# Mutations in a minibinder against a Paenibacillus DUF7660 family protein

Target, a DUF7660 family protein from an unclassified Paenibacillus (possibly a single domain of it): MGKPNDLIDHIKTKEDFIQFVSLLRDNLAHKPEEWENRALADYFDAIESWMQDMDGFYQNQNKETPADASWQLFASILMAAKYYE

Starting minibinder, 93 residues: SSEEERLIRKVIEKARELGEEGDYYGAVKVTASAFYEPLPPFGRKNRDKLKELKEKAQEARKELKETGDEEKFREKSKEIMEEYLEIYEEALQ

Modelled complex:
Amino acid sequence: MGKPNDLIDHIKTKEDFIQFVSLLRDNLAHKPEEWENRALADYFDAIESWMQDMDGFYQNQNKETPADASWQLFASILMAAKYYE
Amino acid sequence: SSEEERLIRKVIEKARELGEEGDYYGAVKVTASAFYEPLPPFGRKNRDKLKELKEKAQEARKELKETGDEEKFREKSKEIMEEYLEIYEEALQ
């Protein structure tokens, strides 16, 4: 699947992350109807709420939440905030 | 879709396991966070209710921080967990 979620698995570097952010920005511009959190305040609220709840996401996959920050983790948070309400 | 149904069943199973262990807020986290990428169409269909539940969970956390009342938090968490599970179970109908 060519979804942004598939791209997250391949993010290793800062440049990969920059490219991801560009794709996310373009996705908002071209397919805003896919976004539950389109206002900036709603997006920041979603980031906060997701970070509070994201252990559940990893638990569903029988994984531990990453202990360290990484470009991949940052991308996953930004992608989740598109949908998380 | 059958893949969507499988994911929904997996979430229900995990949340019920946590609920049976008394970890109600853990079950809330599992159900709330499941509306990440493989379930966006399901999340869009239920968005008003899911937003209401997220707000209830945020309010419960705020009350716990302000009052220290862990038993009330546990009771609220169970209520929220049950509402999330109801949404998921209806999605399988």

The target site combines aromatic and polar helical residues, including Trp50, Asp53, Phe57 and Asn60, with the loop residues Glu36, Asn62, Tyr84 and Glu85. The binder meets it with helices 1, 2 and 3. All structures and binding effects described here are computed, not measured. Each trial makes one binder mutation in the parent, the best design up to that point.

## Trial 1: Arg44 to Gln

Changing Arg44 to Gln in helix 3 decreases predicted affinity. The arginine has no steady target contact, and the variant cannot be placed reliably, so contacts do not explain the result. Losing a positive charge may matter against this acidic site. The parent stands.

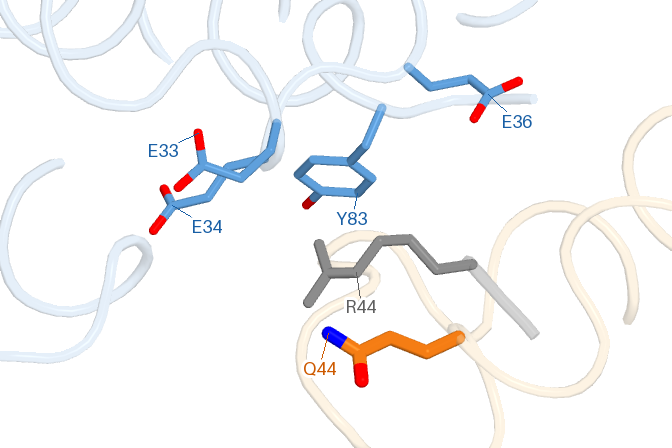
Binder Arg44 to Gln with target Glu33, Glu34, Glu36 and Tyr83; in all close-ups the old side chain is gray, the new one orange and target residues blue. Here and below, any dashes link polar atoms that lie close in one sampled model; the text goes by what most predictions agree on, which may be fewer bonds.

## Trial 2: Lys29 to Asn

Lys29 to Asn, in helix 2, is predicted to be deleterious and is not kept. The lysine lies against target Asp53 and forms a salt bridge with Asp55. Asparagine is shorter and uncharged, but the variant's binding mode is uncertain, leaving the cause open.

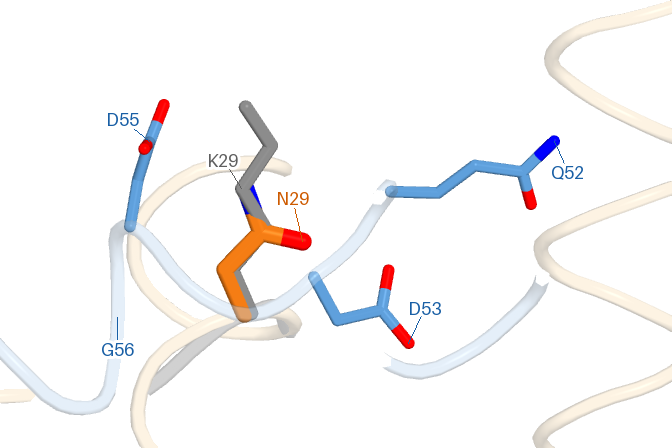
Binder Lys29 to Asn with target Gln52, Asp53, Asp55 and Gly56.

## Trial 3: Lys54 to Ala

With Lys54 in helix 3 changed to Ala, the design is expected to be a weaker binder. The lysine rests against target Ser49, Tyr84 and Glu85 and hydrogen-bonds to the Glu85 backbone. No dependable complex emerges for the variant, but a methyl group is unlikely to replace that reach or that bond. Lys54 stays.

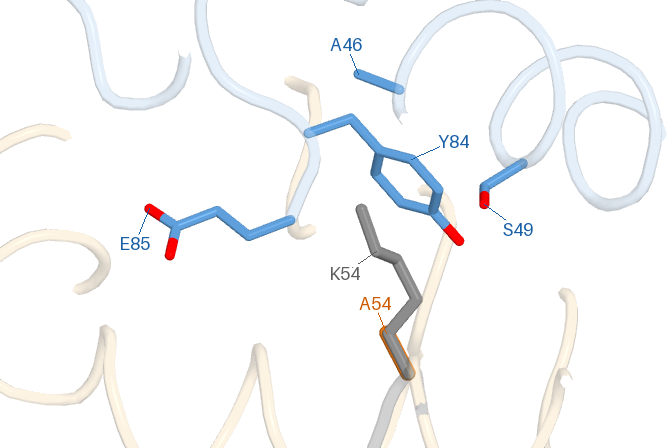
Binder Lys54 to Ala, laid onto the parent's pose, with target Ala46, Ser49, Tyr84 and Glu85.

## Trial 4: Lys14 to Leu

Lys14 to Leu, in helix 1, is predicted to be neutral. Leucine preserves the packing against target Gln59 but gives up the hydrogen bond to Asn62, and binder Tyr36 loses contact with target Phe57. The Asn62 bond therefore appears dispensable. The parent is unchanged.

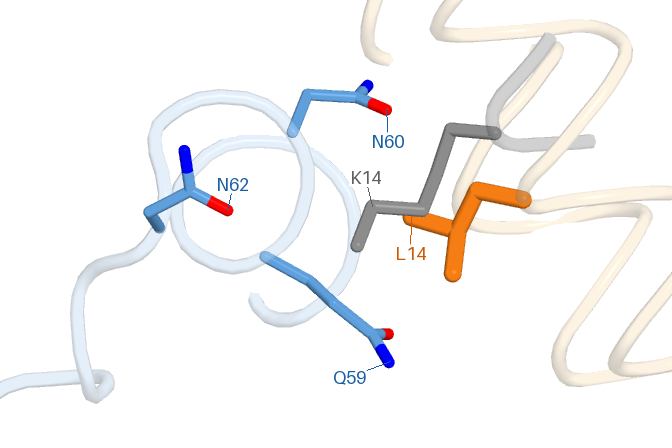
Binder Lys14 to Leu with target Gln59, Asn60 and Asn62.

## Trial 5: Ser33 to Ile

Predicted affinity holds about level when Ser33 in helix 2 becomes Ile. Serine touches target Trp50 and Phe57 and hydrogen-bonds to the Phe57 backbone. Isoleucine trades that bond for added packing against Asp53, Gly56 and Tyr84. Binder Glu37 gains target Phe57, while binder Tyr36 leaves target Trp50, Phe57 and Ala80 for Tyr83. Gains and losses may cancel, and serine is retained.

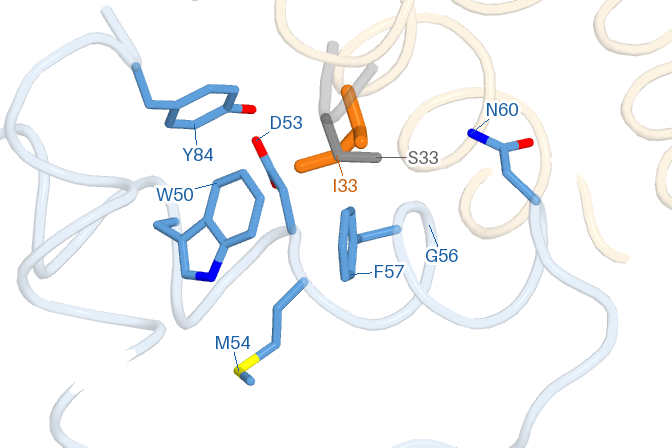
Binder Ser33 to Ile with target Trp50, Asp53, Met54, Gly56, Phe57, Asn60 and Tyr84.

## Trial 6: Arg47 to Met

Replacing Arg47 in helix 3 with Met is expected to hurt. The arginine forms a salt bridge with target Glu36, which uncharged methionine cannot do. This is a plausible cause, although the variant's placement is too uncertain to confirm it. The mutation is dropped.

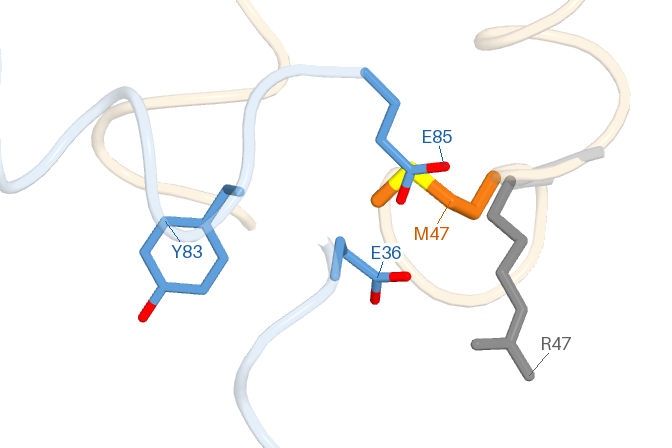
Binder Arg47 to Met, laid onto the parent's pose, with target Glu36, Tyr83 and Glu85.

## Trial 7: Pro40 to Arg

Pro40 to Arg, in helix 3, increases predicted affinity. Proline makes no lasting target contact, whereas arginine forms a salt bridge with target Glu36, hydrogen-bonds to the Glu34 backbone and lies against Tyr83. Binder Arg44 also pairs with target Glu36, and binder Tyr36 and Glu37 gain target Tyr83 and Phe57, respectively. Binder Lys54 loses target Tyr84, and binder Arg61 its salt bridge with target Asp53. A long, positive side chain seems to suit this acidic and aromatic patch. The variant becomes the parent.

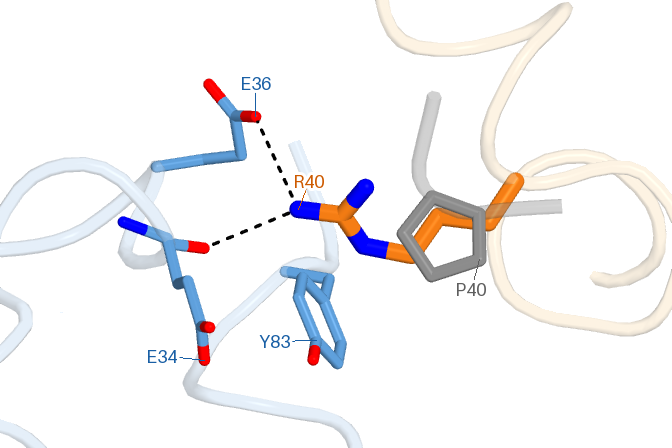
Binder Pro40 to Arg with target Glu34, Glu36 and Tyr83.

## Trial 8: Ala34 to Thr

Ala34 to Thr, in helix 2, is predicted to be deleterious. Alanine only grazes target Asn60, and threonine hydrogen-bonds to it. Binder Arg61 recovers its salt bridge with target Asp53, but binder Glu37 loses target Phe57. The branched side chain may fit the helix or interface less well, outweighing the new bonds. Alanine remains.

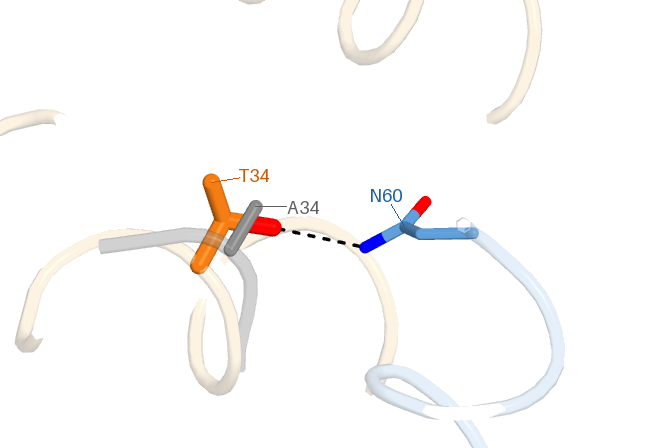
Binder Ala34 to Thr with target Asn60.

## Trial 9: Ser33 to Tyr

Predicted affinity decreases when Ser33 becomes Tyr. The ring keeps contact with target Trp50 and Phe57 and reaches Asn60, but the bond to the Phe57 backbone disappears. Nearby contacts shift, with binder Glu37 leaving target Phe57 to hydrogen-bond with Tyr83. Isoleucine loses the same backbone bond at no net predicted cost, so the ring's bulk is the likelier problem. The parent is kept.

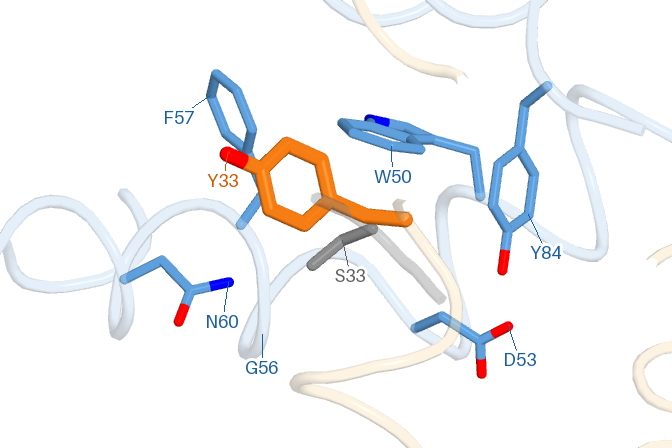
Binder Ser33 to Tyr with target Trp50, Asp53, Gly56, Phe57, Asn60 and Tyr84.

## Trial 10: Phe35 to Gln

Phe35 to Gln, in helix 2, is expected to give a much stronger binder. Phenylalanine has no consistent target contact, while glutamine settles against target Tyr84. Binder Lys54 regains Tyr84, binder Arg40 hydrogen-bonds to target Tyr83, and binder Ser33 touches target Gly56, although binder Val30 loses target Gln59. A slimmer, flexible, polar side chain may let the binder sit better against these tyrosines. The new parent carries Gln35 and Arg40.

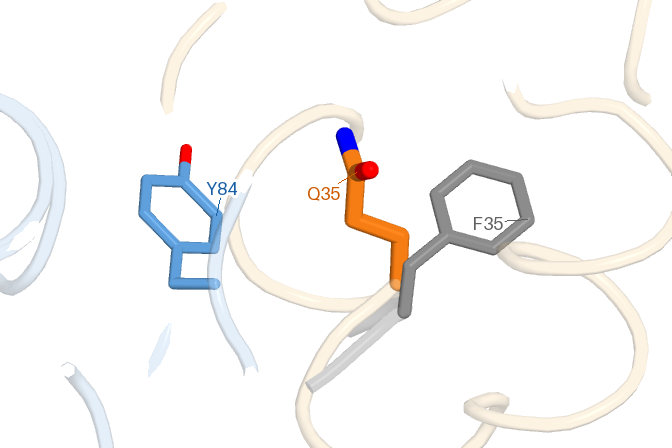
Binder Phe35 to Gln with target Tyr84.

## Trial 11: Val11 to Leu

Changing Val11 to Leu in helix 1 is expected to hurt and is not carried forward. Both residues merely brush target Asn60, and binder Ser33 loses target Gly56. The larger side chain may disturb local packing, though the contacts offer little explanation.

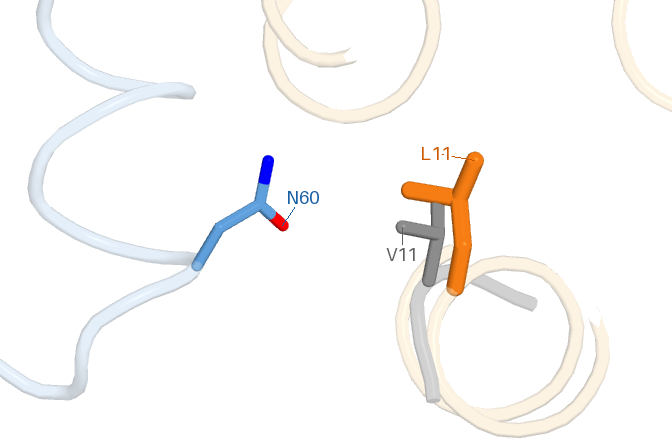
Binder Val11 to Leu with target Asn60.

## Trial 12: Arg6 to Val

Arg6 to Val, in helix 1, leaves predicted affinity essentially unchanged. Neither residue engages the target steadily. Binder Val30 regains target Gln59 and binder Lys51 forms a salt bridge with target Glu85, without evident benefit. The parent stays as it is.

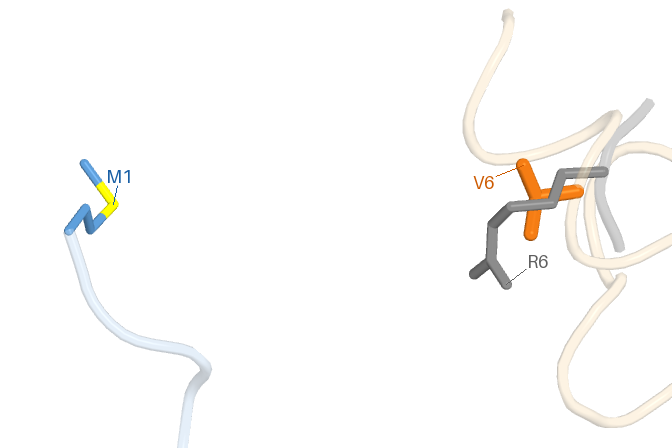
Binder Arg6 to Val with target Met1.

## Trial 13: Lys29 to Gly

Predicted affinity decreases sharply with Lys29 changed to Gly. Packing against target Asp53 and the salt bridge with Asp55 give way to faint contact with Asp53 and Gly56. Binder Ser33 loses target Gly56, while binder Val30 gains packing against target Asn60. Glycine leaves no side chain to cover the surface and may also destabilize helix 2. It is discarded.

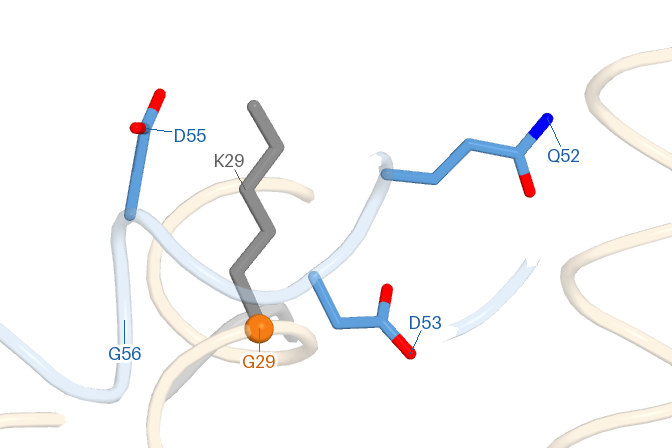
Binder Lys29 to Gly with target Gln52, Asp53, Asp55 and Gly56.

## Trial 14: Val11 to Glu

Val11 to Glu is predicted to be deleterious. Glutamate turns a marginal contact with target Asn60 into a hydrogen bond, and binder Val30 regains target Gln59. However, binder Lys14, Gln35 and Glu37 lose target Asn62, Tyr84 and Phe57, respectively. Together with the leucine result, this suggests that the position favors a compact side chain. Valine is retained.

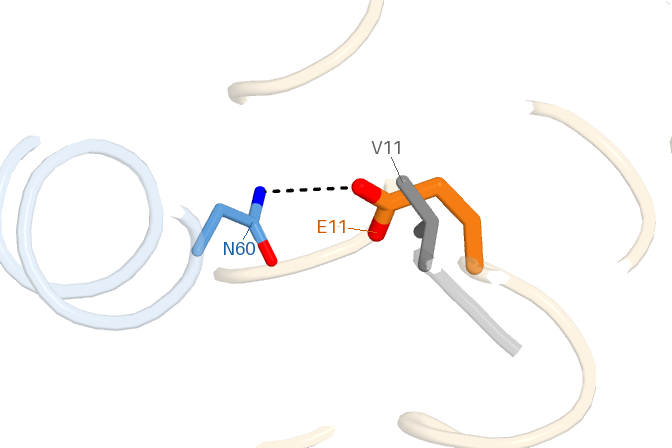
Binder Val11 to Glu with target Asn60.

## Trial 15: Lys29 to Ser

Lys29 to Ser is predicted to be neutral, and the parent stands. Serine gives up the salt bridge with target Asp55 but still lies against Asp53 and hydrogen-bonds to the Gly56 backbone. Binder Tyr25 gains a hydrogen bond to target Asp53, while binder Ser33 loses target Gly56 and binder Arg40 its bond to target Tyr83. The new bonds may compensate, so positive charge seems optional here. Why asparagine fares poorly in an earlier parent remains unexplained.

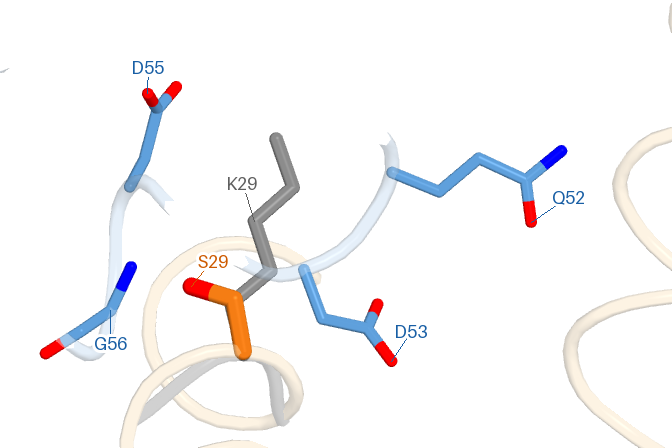
Binder Lys29 to Ser with target Gln52, Asp53, Asp55 and Gly56.

## Trial 16: Arg40 to Ile

With Arg40 changed to Ile, the design is expected to be a weaker binder. Isoleucine still touches target Tyr83 but cannot hydrogen-bond to it. Binder Tyr36 reaches target Pro4 and binder Arg44 bonds to the target's Glu34 backbone, apparently without making up the loss. Arginine's advantage over both proline and isoleucine suggests that its charged, hydrogen-bonding tip matters. Arg40 stays.

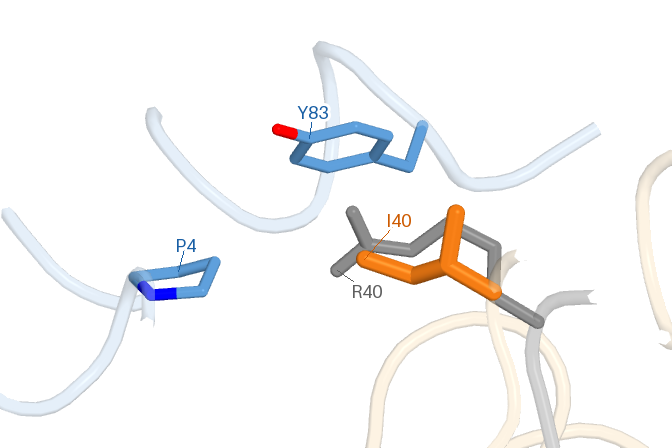
Binder Arg40 to Ile with target Pro4 and Tyr83.

## Trial 17: Ala32 to Trp

Ala32 to Trp, in helix 2, is predicted to be strongly deleterious. Alanine sits in light contact with target Asp53 and Tyr84, and the variant has no reliable binding mode. The indole ring probably needs more room than the position offers. The mutation is set aside.

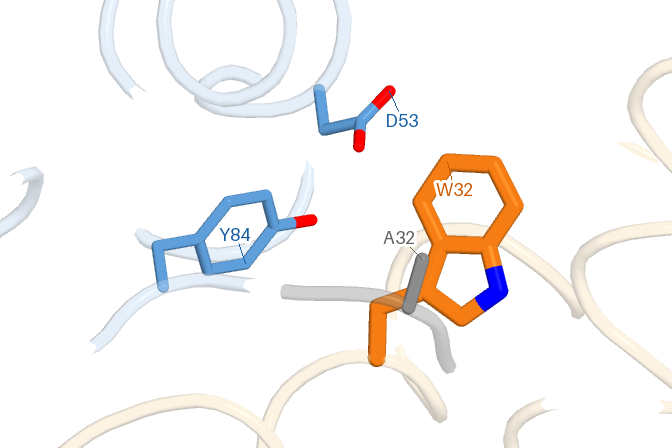
Binder Ala32 to Trp with target Asp53 and Tyr84.

## Trial 18: Tyr25 to Asp

Predicted affinity increases when Tyr25 in helix 2 becomes Asp. Tyrosine only skims target Asp53, and aspartate has no steady target contact. Binder Lys29 exchanges its salt bridge with target Asp55 for a hydrogen bond to the Gln52 backbone, and binder Arg61 stops packing against Gln52. These changes do not clearly explain the gain, which may be indirect. The mutation is kept.

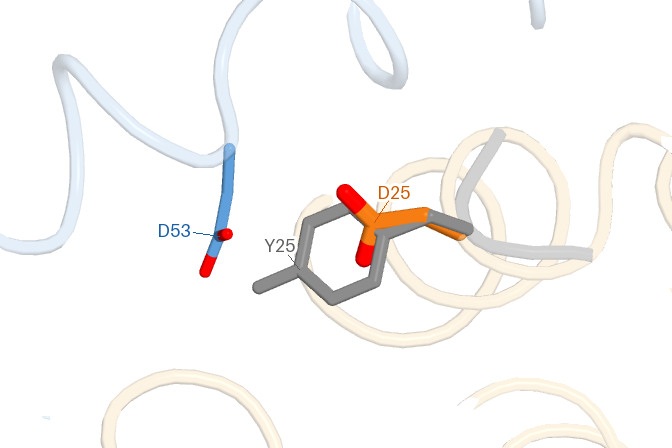
Binder Tyr25 to Asp with target Asp53.

## The final design

The best design combines Tyr25 to Asp, Phe35 to Gln and Pro40 to Arg. It is expected to be a much stronger binder than the starting design, and its interface is predicted with confidence.

Final sequence: SSEEERLIRKVIEKARELGEEGDYDGAVKVTASAQYEPLRPFGRKNRDKLKELKEKAQEARKELKETGDEEKFREKSKEIMEEYLEIYEEALQ

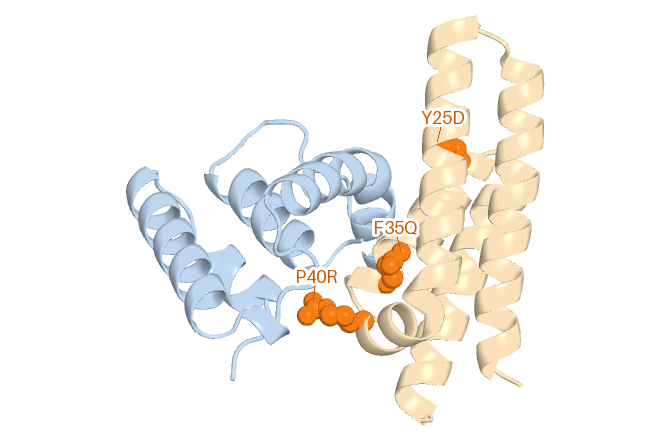
The final complex, with the target pale blue, the binder pale orange and side chains that differ from the start as orange spheres.

## What the target wants from a binder

The predictions favor a binder whose helix 2 lies closely along the target's aromatic surface. Binder Ser33 and Tyr36, the latter never mutated here, cover target Trp50 and Phe57, while binder Val30 meets target Gly56 and Asn60. Position 35 does much better with glutamine, which rests against target Tyr84, than with phenylalanine. Position 29, facing target Asp53, accepts lysine or serine, and position 25 prefers aspartate to tyrosine.

On helix 3, the predictions favor long, positive side chains. Binder Arg40 engages target Tyr83, binder Arg44 and Arg47 pair with target Glu36, and binder Arg47 and Lys54 hold target Glu85. Every uncharged replacement tried at these positions lowers predicted affinity. Binder Gln58 and Arg61, also untested, add polar contacts with target Ser49, Gln52 and Asp53.

The predictions argue against large rings at binder positions 32 and 33, glycine or asparagine at 29, and the larger residues tried at 11 and 34. An extra hydrogen bond to target Asn60 is not enough to raise predicted affinity. Positions 6 and 14 tolerate the hydrophobic replacements tried, with no predicted gain.